# Fitting a nanobody to an acidic and hydrophobic face of Entamoeba Sedlin

This site on the putative Sedlin from Entamoeba poses two chemical problems at once. A helical surface runs from exposed aromatic and aliphatic side chains into a cluster of carboxylates, with another acid and a tyrosine on a nearby strand. A binder has to cover the greasy part without stripping water from charges it cannot pair.

Target sequence: MQNTYFVIIGSNDRLLYEYPKESAMKYASDNEYVLNQFVILSALDFIEEKKKTTPKMYFKSIDVYGSHHLSAFVTSGNIKFVLMSTSKTDDTKGFFTAVYEDYVKIILNPFYELQTPIESEGLNTHIKQLLKQYKLE

Starting nanobody (VHH): EVQLVESGGGLVQPGGSLTLSCAASGFTFSDNYMAWYRQAPGKKRELVAAITTGGRTVYMDSVKGRFTISRDNAKNSVYLQMNSLRAEDTAVYYCARASRSSRRFDSWGQGTLVTVSS

The two are predicted to dock like this:
Amino acid sequence: MQNTYFVIIGSNDRLLYEYPKESAMKYASDNEYVLNQFVILSALDFIEEKKKTTPKMYFKSIDVYGSHHLSAFVTSGNIKFVLMSTSKTDDTKGFFTAVYEDYVKIILNPFYELQTPIESEGLNTHIKQLLKQYKLE
Amino acid sequence: EVQLVESGGGLVQPGGSLTLSCAASGFTFSDNYMAWYRQAPGKKRELVAAITTGGRTVYMDSVKGRFTISRDNAKNSVYLQMNSLRAEDTAVYYCARASRSSRRFDSWGQGTLVTVSS
């Protein structure tokens, strides 16, 4: 089972980015990847419920699944950054802030089509570095 | 007591369509995640599709774009619309539920057989 899984989900609930990629993941069973996707989507239900009562963009703990804690950052444009990790760090807000800055640079590129999968070697590299820096790996 | 009753299976030609239904009772349906699993002869039972309490869905890759899971909380029912059926979709299909607390799909019905053959 992966210790850490990170996704960016578009306003239409389309998967825009995942780290690690499905092909790089180790799973104990054939269904584990799909079940992890389902856990992420269940967390989006919780976010929608909470957004009815708060203007917050950062959710330190929206869900717990086994030994994994789920944190989220949701933009005003309803772009959802979700982190699923066994780590108990308090520093997930810093991680989301740094990734959001990368995301903003990507969407400001006029050749990037909004709400489509992100293909960026630079983002892959930086996400890996950030996960190490914030002790989320 | 939890009961899940599947229906709608049958024999269909490749490229055809079927709608599976599952009637649920014995639990608060709207508070539970629902799923369809299938088991082909000689194979392990596998997750086909699942739906959250809020209506968000996941699909296994081989059925994505062809199958649609949906739920009707007023009727305590979950559905699987299967289009563009292929021979490899032949299996017994099971309706399953998981509570939000356990997150495990550990309650199943008796299943309904889908046979895709020319």

All structures here are computed, so every effect on binding is a prediction rather than a measurement. Numbering is sequential along each chain, not by an antibody scheme. Every swap is in the nanobody, and each candidate is built from and compared with the best design so far.

## CDR2 along the helix

The first candidate pairs p.Arg56Trp with p.Val58Lys and is predicted to weaken binding greatly. In the starting binder, Arg56 forms salt bridges with target Asp13, Asp45 and Glu48, while Val58 rests against target Val34, Gln37, Phe38 and Leu41. The variant cannot be placed reliably. Removing a charge from the acids and adding one to the greasy patch could both hurt, but their effects cannot be separated.

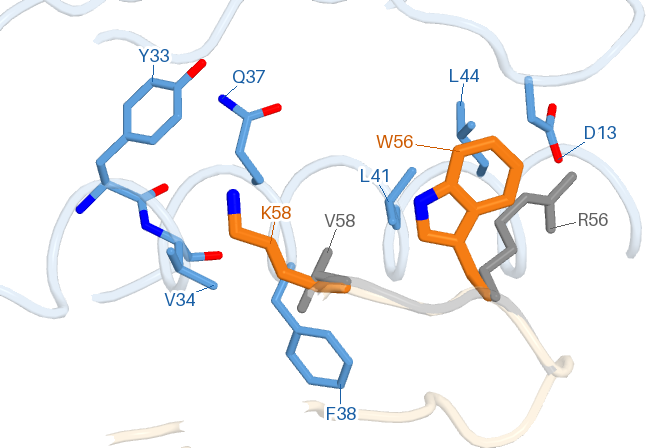
Swaps p.Arg56Trp and p.Val58Lys are overlaid on the earlier pose, with old side chains gray, new ones orange and target residues, including Asp13, Phe38 and Leu41, blue. Dashes in these pictures mark polar contacts in a single prediction; a bond that most other predictions lack is treated as absent in the text.

The swap p.Gly54Arg is predicted to strengthen binding. Glycine offers only a backbone hydrogen bond to target Asp45. Arginine keeps it, lies along target Asp45, Glu48 and Glu49, and forms a salt bridge with Glu48. Binder Thr53 also gains a hydrogen bond to target Asp45. Reaching the acids apparently outweighs sitting near the target's positive Lys52, and Arg54 is carried forward.

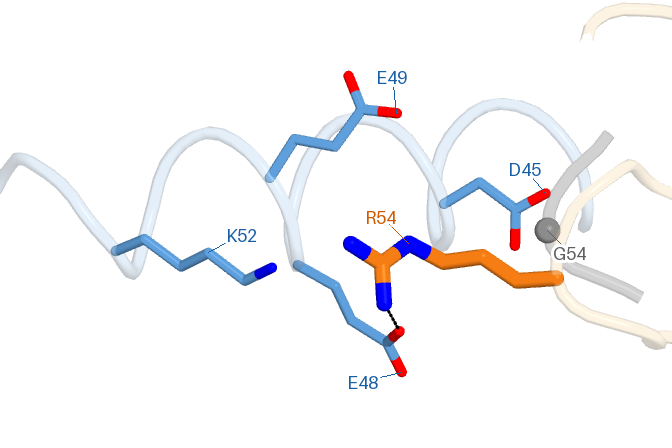
The p.Gly54Arg swap is shown with target Asp45, Glu48, Glu49 and Lys52.

## CDR1 and the edge of CDR3

Combining p.Tyr33Asp with p.Arg104Glu gives a better predicted binder. Binder Tyr33 leans on target Phe38 and Ser42; aspartate still touches Phe38 and now hydrogen bonds to Ser42, though it lies near the like charge of target Asp45. Binder Arg104 has no lasting contact, whereas glutamate settles against target Tyr65 and Gly66, and binder Ser102 gains a backbone-to-backbone hydrogen bond with that glycine. Either swap could account for the gain, and both are kept.

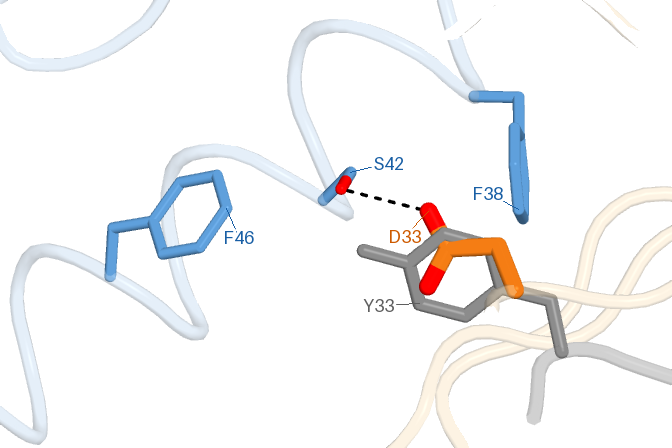
The p.Tyr33Asp swap appears beside target Phe38, Ser42 and Phe46.

## The acidic end of the helix

With p.Arg54Ser, the candidate scores far below the best design so far. Binder Arg54 by now pairs with both Glu48 and Glu49 of the target, while serine manages only a hydrogen bond to target Asp45. A short, neutral side chain probably cannot replace that reach and charge.

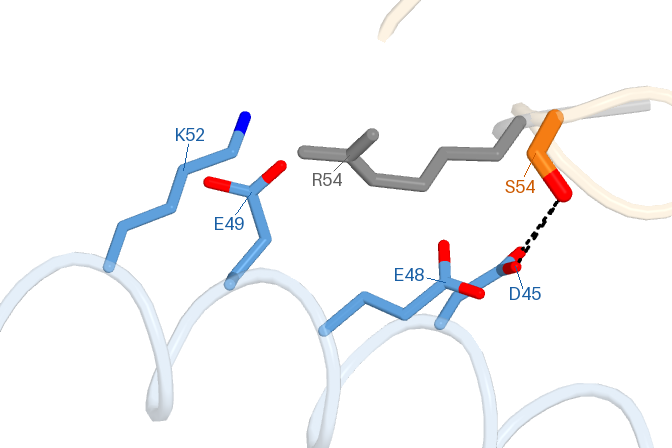
The p.Arg54Ser swap is drawn with target Asp45, Glu48, Glu49 and Lys52.

Introducing p.Arg56Thr is predicted to impair binding severely. Threonine still touches target Leu41, but loses Leu44 and the salt bridges to Asp13, Asp45 and Glu48. Binder Arg54 also loses its backbone hydrogen bond to target Asp45. This suggests that Arg56 does double duty, covering leucines with its aliphatic stem and pairing acids with its tip.

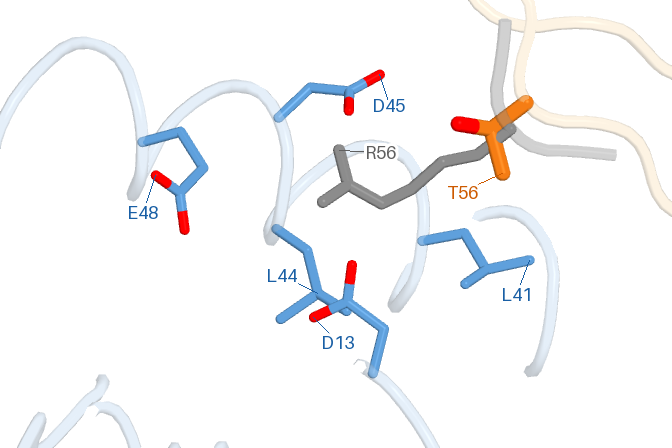
Target Asp13, Leu41, Leu44, Asp45 and Glu48 are shown around p.Arg56Thr.

The candidate carrying p.Arg54Ser and p.Glu104Arg is expected to be a much weaker binder. Serine again gives up the target glutamates, and the restored arginine leaves target Tyr65 and Gly66. The pose shifts, and hydrogen bonds from binder Ser102 and Arg103 disappear. Since the serine swap is very costly alone, this says little about binder position 104.

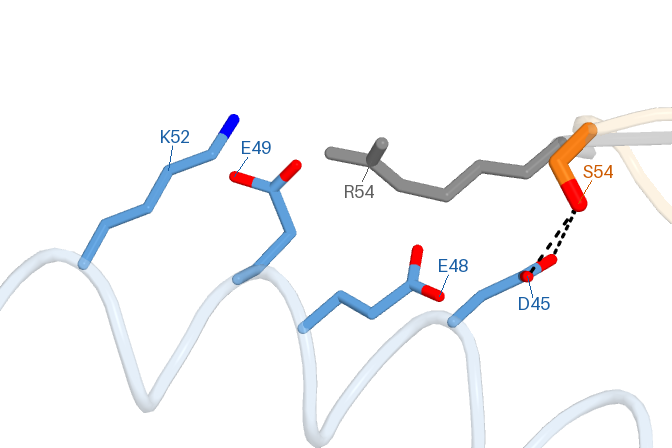
This view shows p.Arg54Ser with target Asp45, Glu48, Glu49 and Lys52.

## CDR3 beside the strand

On its own, p.Glu104Ser makes a poorer predicted binder. Where glutamate rests on target Tyr65 and Gly66, serine only grazes the tyrosine. The loop's contacts reorganize: binder Arg100 picks up target Phe46, Asp63 and Gly66, while binder Ser102 and Arg103 lose hydrogen bonds. Glutamate may help hold CDR3 in a more favorable arrangement.

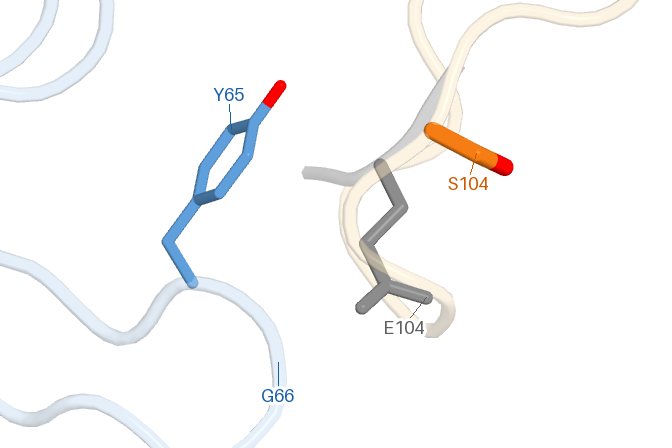
The p.Glu104Ser swap is shown next to target Tyr65 and Gly66.

The swap p.Arg103Tyr is predicted to weaken binding. Arginine forms a salt bridge with target Asp63, hydrogen bonds to Ser42 and touches Phe46, Val64 and Tyr65. Tyrosine lies against target Val39 and Tyr65 instead, and binder Ser102 loses its backbone bond to target Gly66. The ring's packing seems not to repay the lost polar interactions.

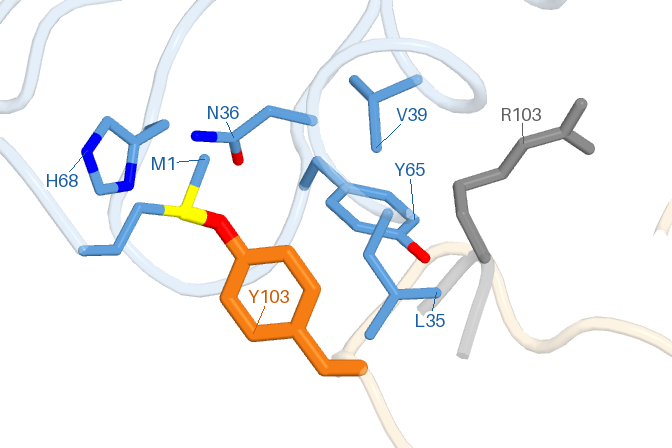
With the old binder laid onto the new pose, p.Arg103Tyr appears near target Leu35, Val39, Tyr65 and His68.

## Both flanks of the site

Together, p.Arg54Pro and p.Phe105Tyr score far below the best design so far. No dependable pose emerges, so only the old contacts offer clues. Proline has neither arginine's charge for target Glu48 and Glu49 nor a backbone NH, and it constrains the loop. Tyrosine adds a hydroxyl to a ring that sits against target Phe38. Either could be responsible.

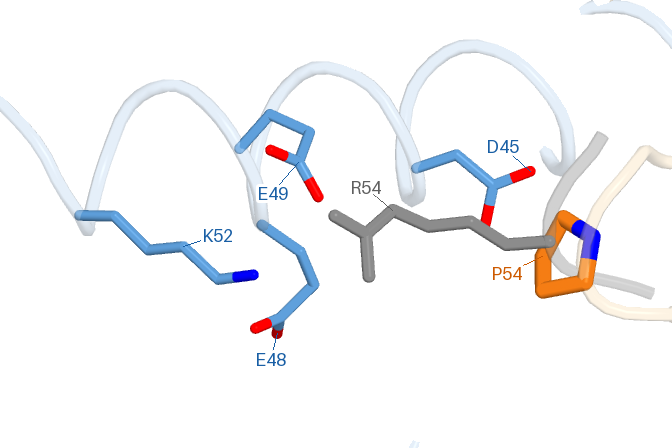
The p.Arg54Pro swap is displayed with target Asp45, Glu48, Glu49 and Lys52.

Pairing p.Arg56Asn with p.Arg103Leu is predicted to impair binding greatly. Asparagine touches target Leu41 and hydrogen bonds to Asp45, but makes none of arginine's salt bridges. Leucine trades the salt bridge to target Asp63 for contact with Leu35, Tyr65 and His68. Binder Arg100 takes over at target Asp63, yet binder Arg54 loses its pairing with target Glu48, so the damage plausibly extends beyond the swapped positions.

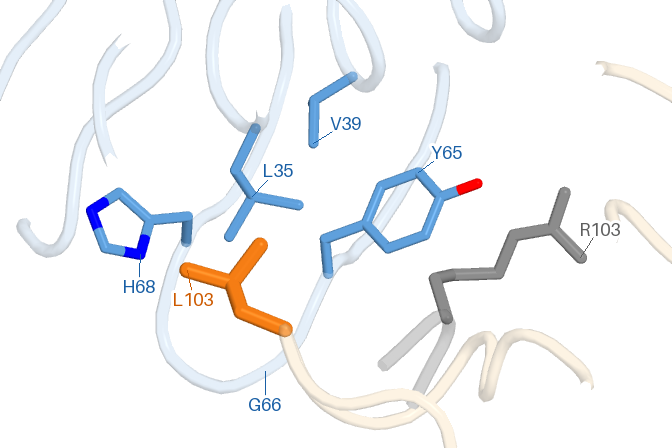
Target Leu35, Val39, Tyr65, Gly66 and His68 accompany p.Arg103Leu, with the old binder overlaid on the new pose.

## The middle of the helix

A candidate with p.Ile51Val and p.Thr52Asp is a much poorer predicted binder. Binder position 51 only brushes target Phe38 with either side chain. Binder Thr52, however, fits against target Phe38, Leu41 and Ser42 and hydrogen bonds to Asp45. Aspartate keeps Phe38 and bonds to Ser42, but sets a negative charge beside Asp45. That repulsion is the likelier cause, although neither swap is tested alone.

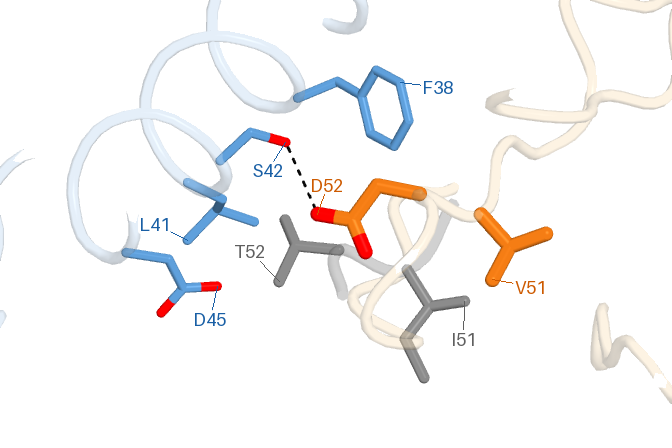
Swaps p.Ile51Val and p.Thr52Asp are shown with target Phe38, Leu41, Ser42 and Asp45.

The single swap p.Val58Tyr is predicted to weaken binding sharply. Valine nestles among target Val34, Gln37, Phe38 and Leu41, and with tyrosine the model finds no convincing placement. The space is probably too tight for a large ring with a polar tip.

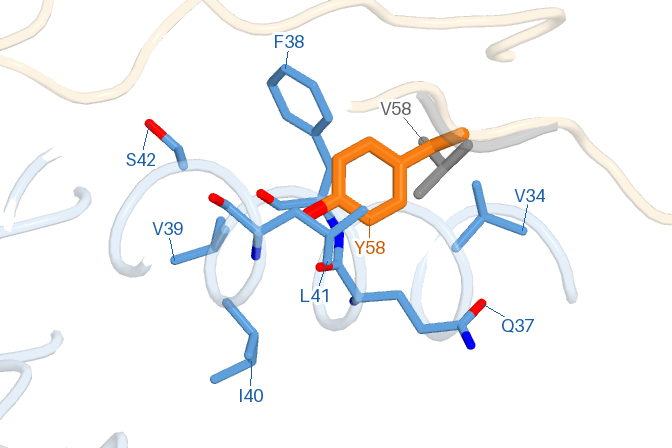
Laid onto the earlier pose, p.Val58Tyr is drawn with target residues including Val34, Gln37, Phe38 and Leu41.

With p.Thr53Leu and p.Ala98Arg, the candidate is expected to be a stronger binder. Threonine's hydrogen bond to target Asp45 gives way to one from the leucine backbone. Alanine has no consistent contact, but arginine forms a salt bridge with target Asp63 and hydrogen bonds to Ser42 and the Val64 backbone, linking helix and strand. Binder Glu104 also gains a hydrogen bond to the target's Gly66 backbone. The arginine is an appealing explanation, but the gain belongs to the pair, and both are carried forward.

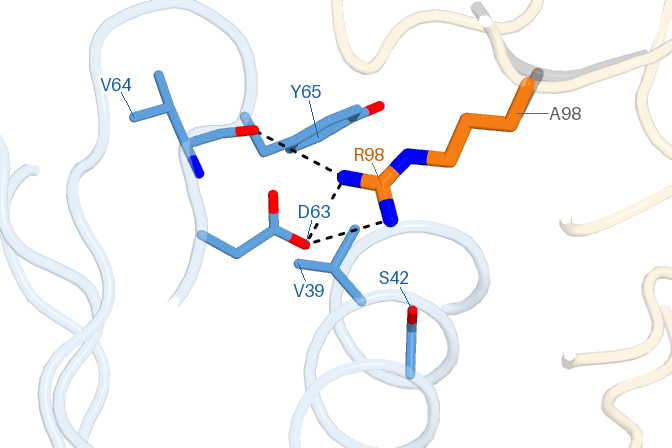
The p.Ala98Arg swap appears among target Val39, Ser42, Asp63, Val64 and Tyr65.

The combination of p.Ala50Val and p.Thr52Leu scores below this updated design. Valine touches target Phe38, as alanine does. Leucine preserves threonine's contacts with target Phe38, Leu41 and Ser42, but meets Asp45 without a hydrogen bond. Binder Asp33 and Leu53 lose hydrogen bonds too, and binder Arg103 loses its salt bridge. The added bulk appears to cost polar fit.

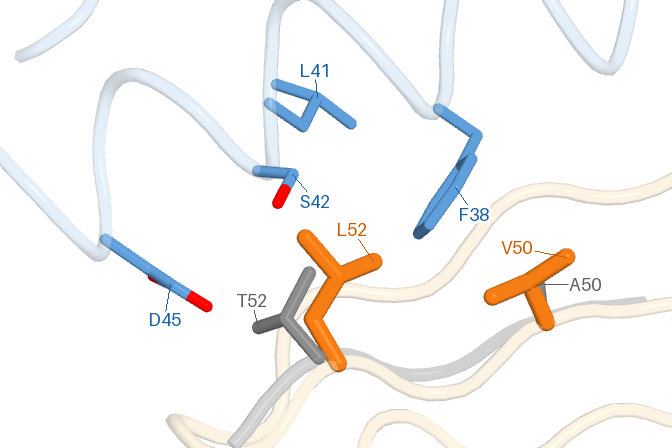
Target Phe38, Leu41, Ser42 and Asp45 are drawn around p.Ala50Val and p.Thr52Leu.

## Charged side chains in CDR2 and CDR3

Making both p.Arg54Ser and p.Arg103Leu is predicted to weaken binding greatly. Serine hydrogen bonds to target Asp45 but abandons Glu48 and Glu49. Leucine touches target Val64 and Gly66 in place of the Asp63 salt bridge, and binder Glu104 loses its hold on target Tyr65 and Gly66. The result agrees with serine's earlier cost, leaving leucine's share unknown.

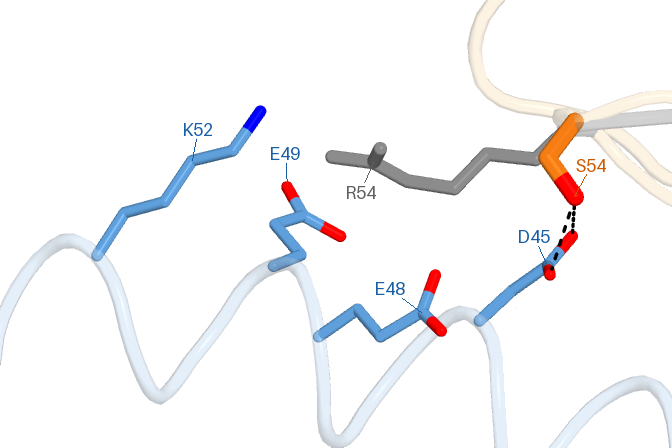
The p.Arg54Ser swap is pictured beside target Asp45, Glu48, Glu49 and Lys52.

The pair p.Arg98Lys and p.Phe105Leu yields a far poorer predicted binder. Beforehand, binder Arg98 connects target Ser42, Asp63 and Val64, and binder Phe105 covers target Leu35 and Phe38. The variant's pose is too uncertain to supply contacts. Lysine may lack the guanidinium's spread of hydrogen bond donors, and leucine may offer too little surface, but neither explanation is isolated.

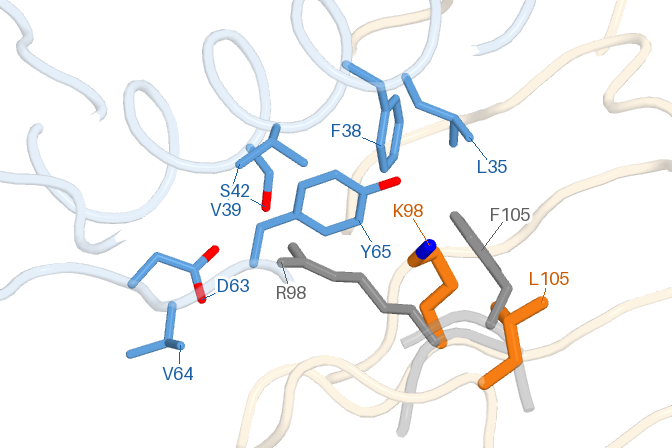
Swaps p.Arg98Lys and p.Phe105Leu are overlaid on the earlier pose near target Leu35, Phe38, Ser42, Asp63 and Val64.

With p.Arg54Lys, predicted binding is essentially unchanged. Lysine keeps the backbone hydrogen bond to target Asp45, lies along the same acids and pairs with Glu49, although the Glu48 salt bridge goes. A long, positive side chain seems sufficient here. The best design so far retains arginine.

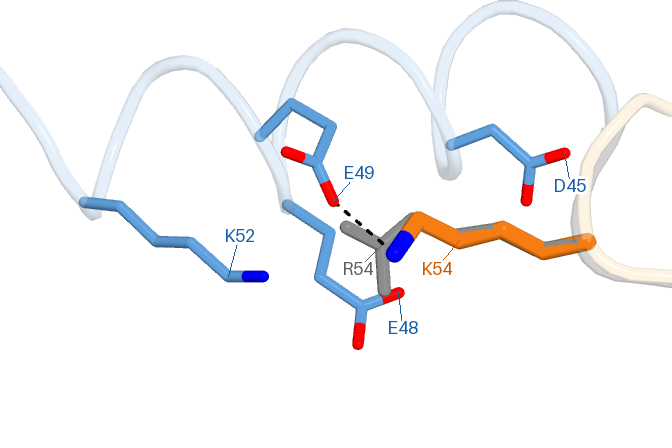
The p.Arg54Lys swap is shown with target Asp45, Glu48, Glu49 and Lys52.

## The whole interface

The best design overall carries p.Tyr33Asp, p.Thr53Leu, p.Gly54Arg, p.Ala98Arg and p.Arg104Glu. It is expected to be a much stronger binder than the starting nanobody, and its interface is modeled with confidence.

Final sequence: EVQLVESGGGLVQPGGSLTLSCAASGFTFSDNDMAWYRQAPGKKRELVAAITLRGRTVYMDSVKGRFTISRDNAKNSVYLQMNSLRAEDTAVYYCARRSRSSREFDSWGQGTLVTVSS

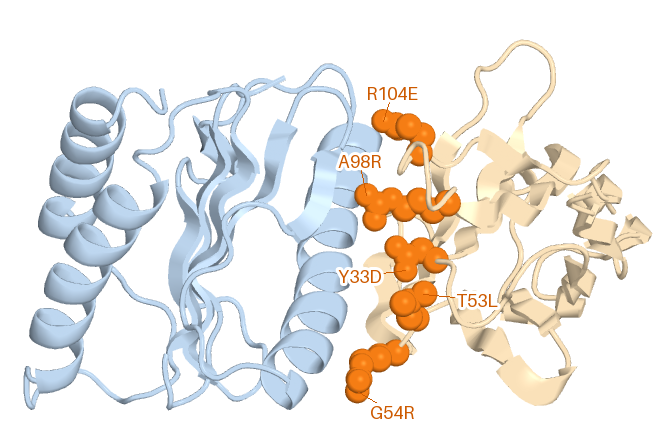
The final complex shows the target in pale blue and the binder in pale orange, with side chains that differ from the start as orange spheres.

The predictions favor long, positive side chains facing the target's acids. On the binder, that means arginine at 56 and arginine or lysine at 54 for the helix, with arginines at 98 and 103 toward target Asp63. Binder Glu104 is favored beside target Tyr65 and Gly66. Support for binder Asp33, Leu53 and Arg98 comes only from paired swaps.

Over the hydrophobic patch around target Phe38, the favored binder keeps Leu47 and Phe105 alongside compact Ala50 and Val58, with Thr52 supplying both packing and a hydrogen bond to target Asp45. The predictions argue against short, neutral residues at binder positions 54 and 56, a bulky ring at 58, and trading the charge at 103 for packing. Less directly, they also disfavor an acidic or larger nonpolar residue at binder position 52.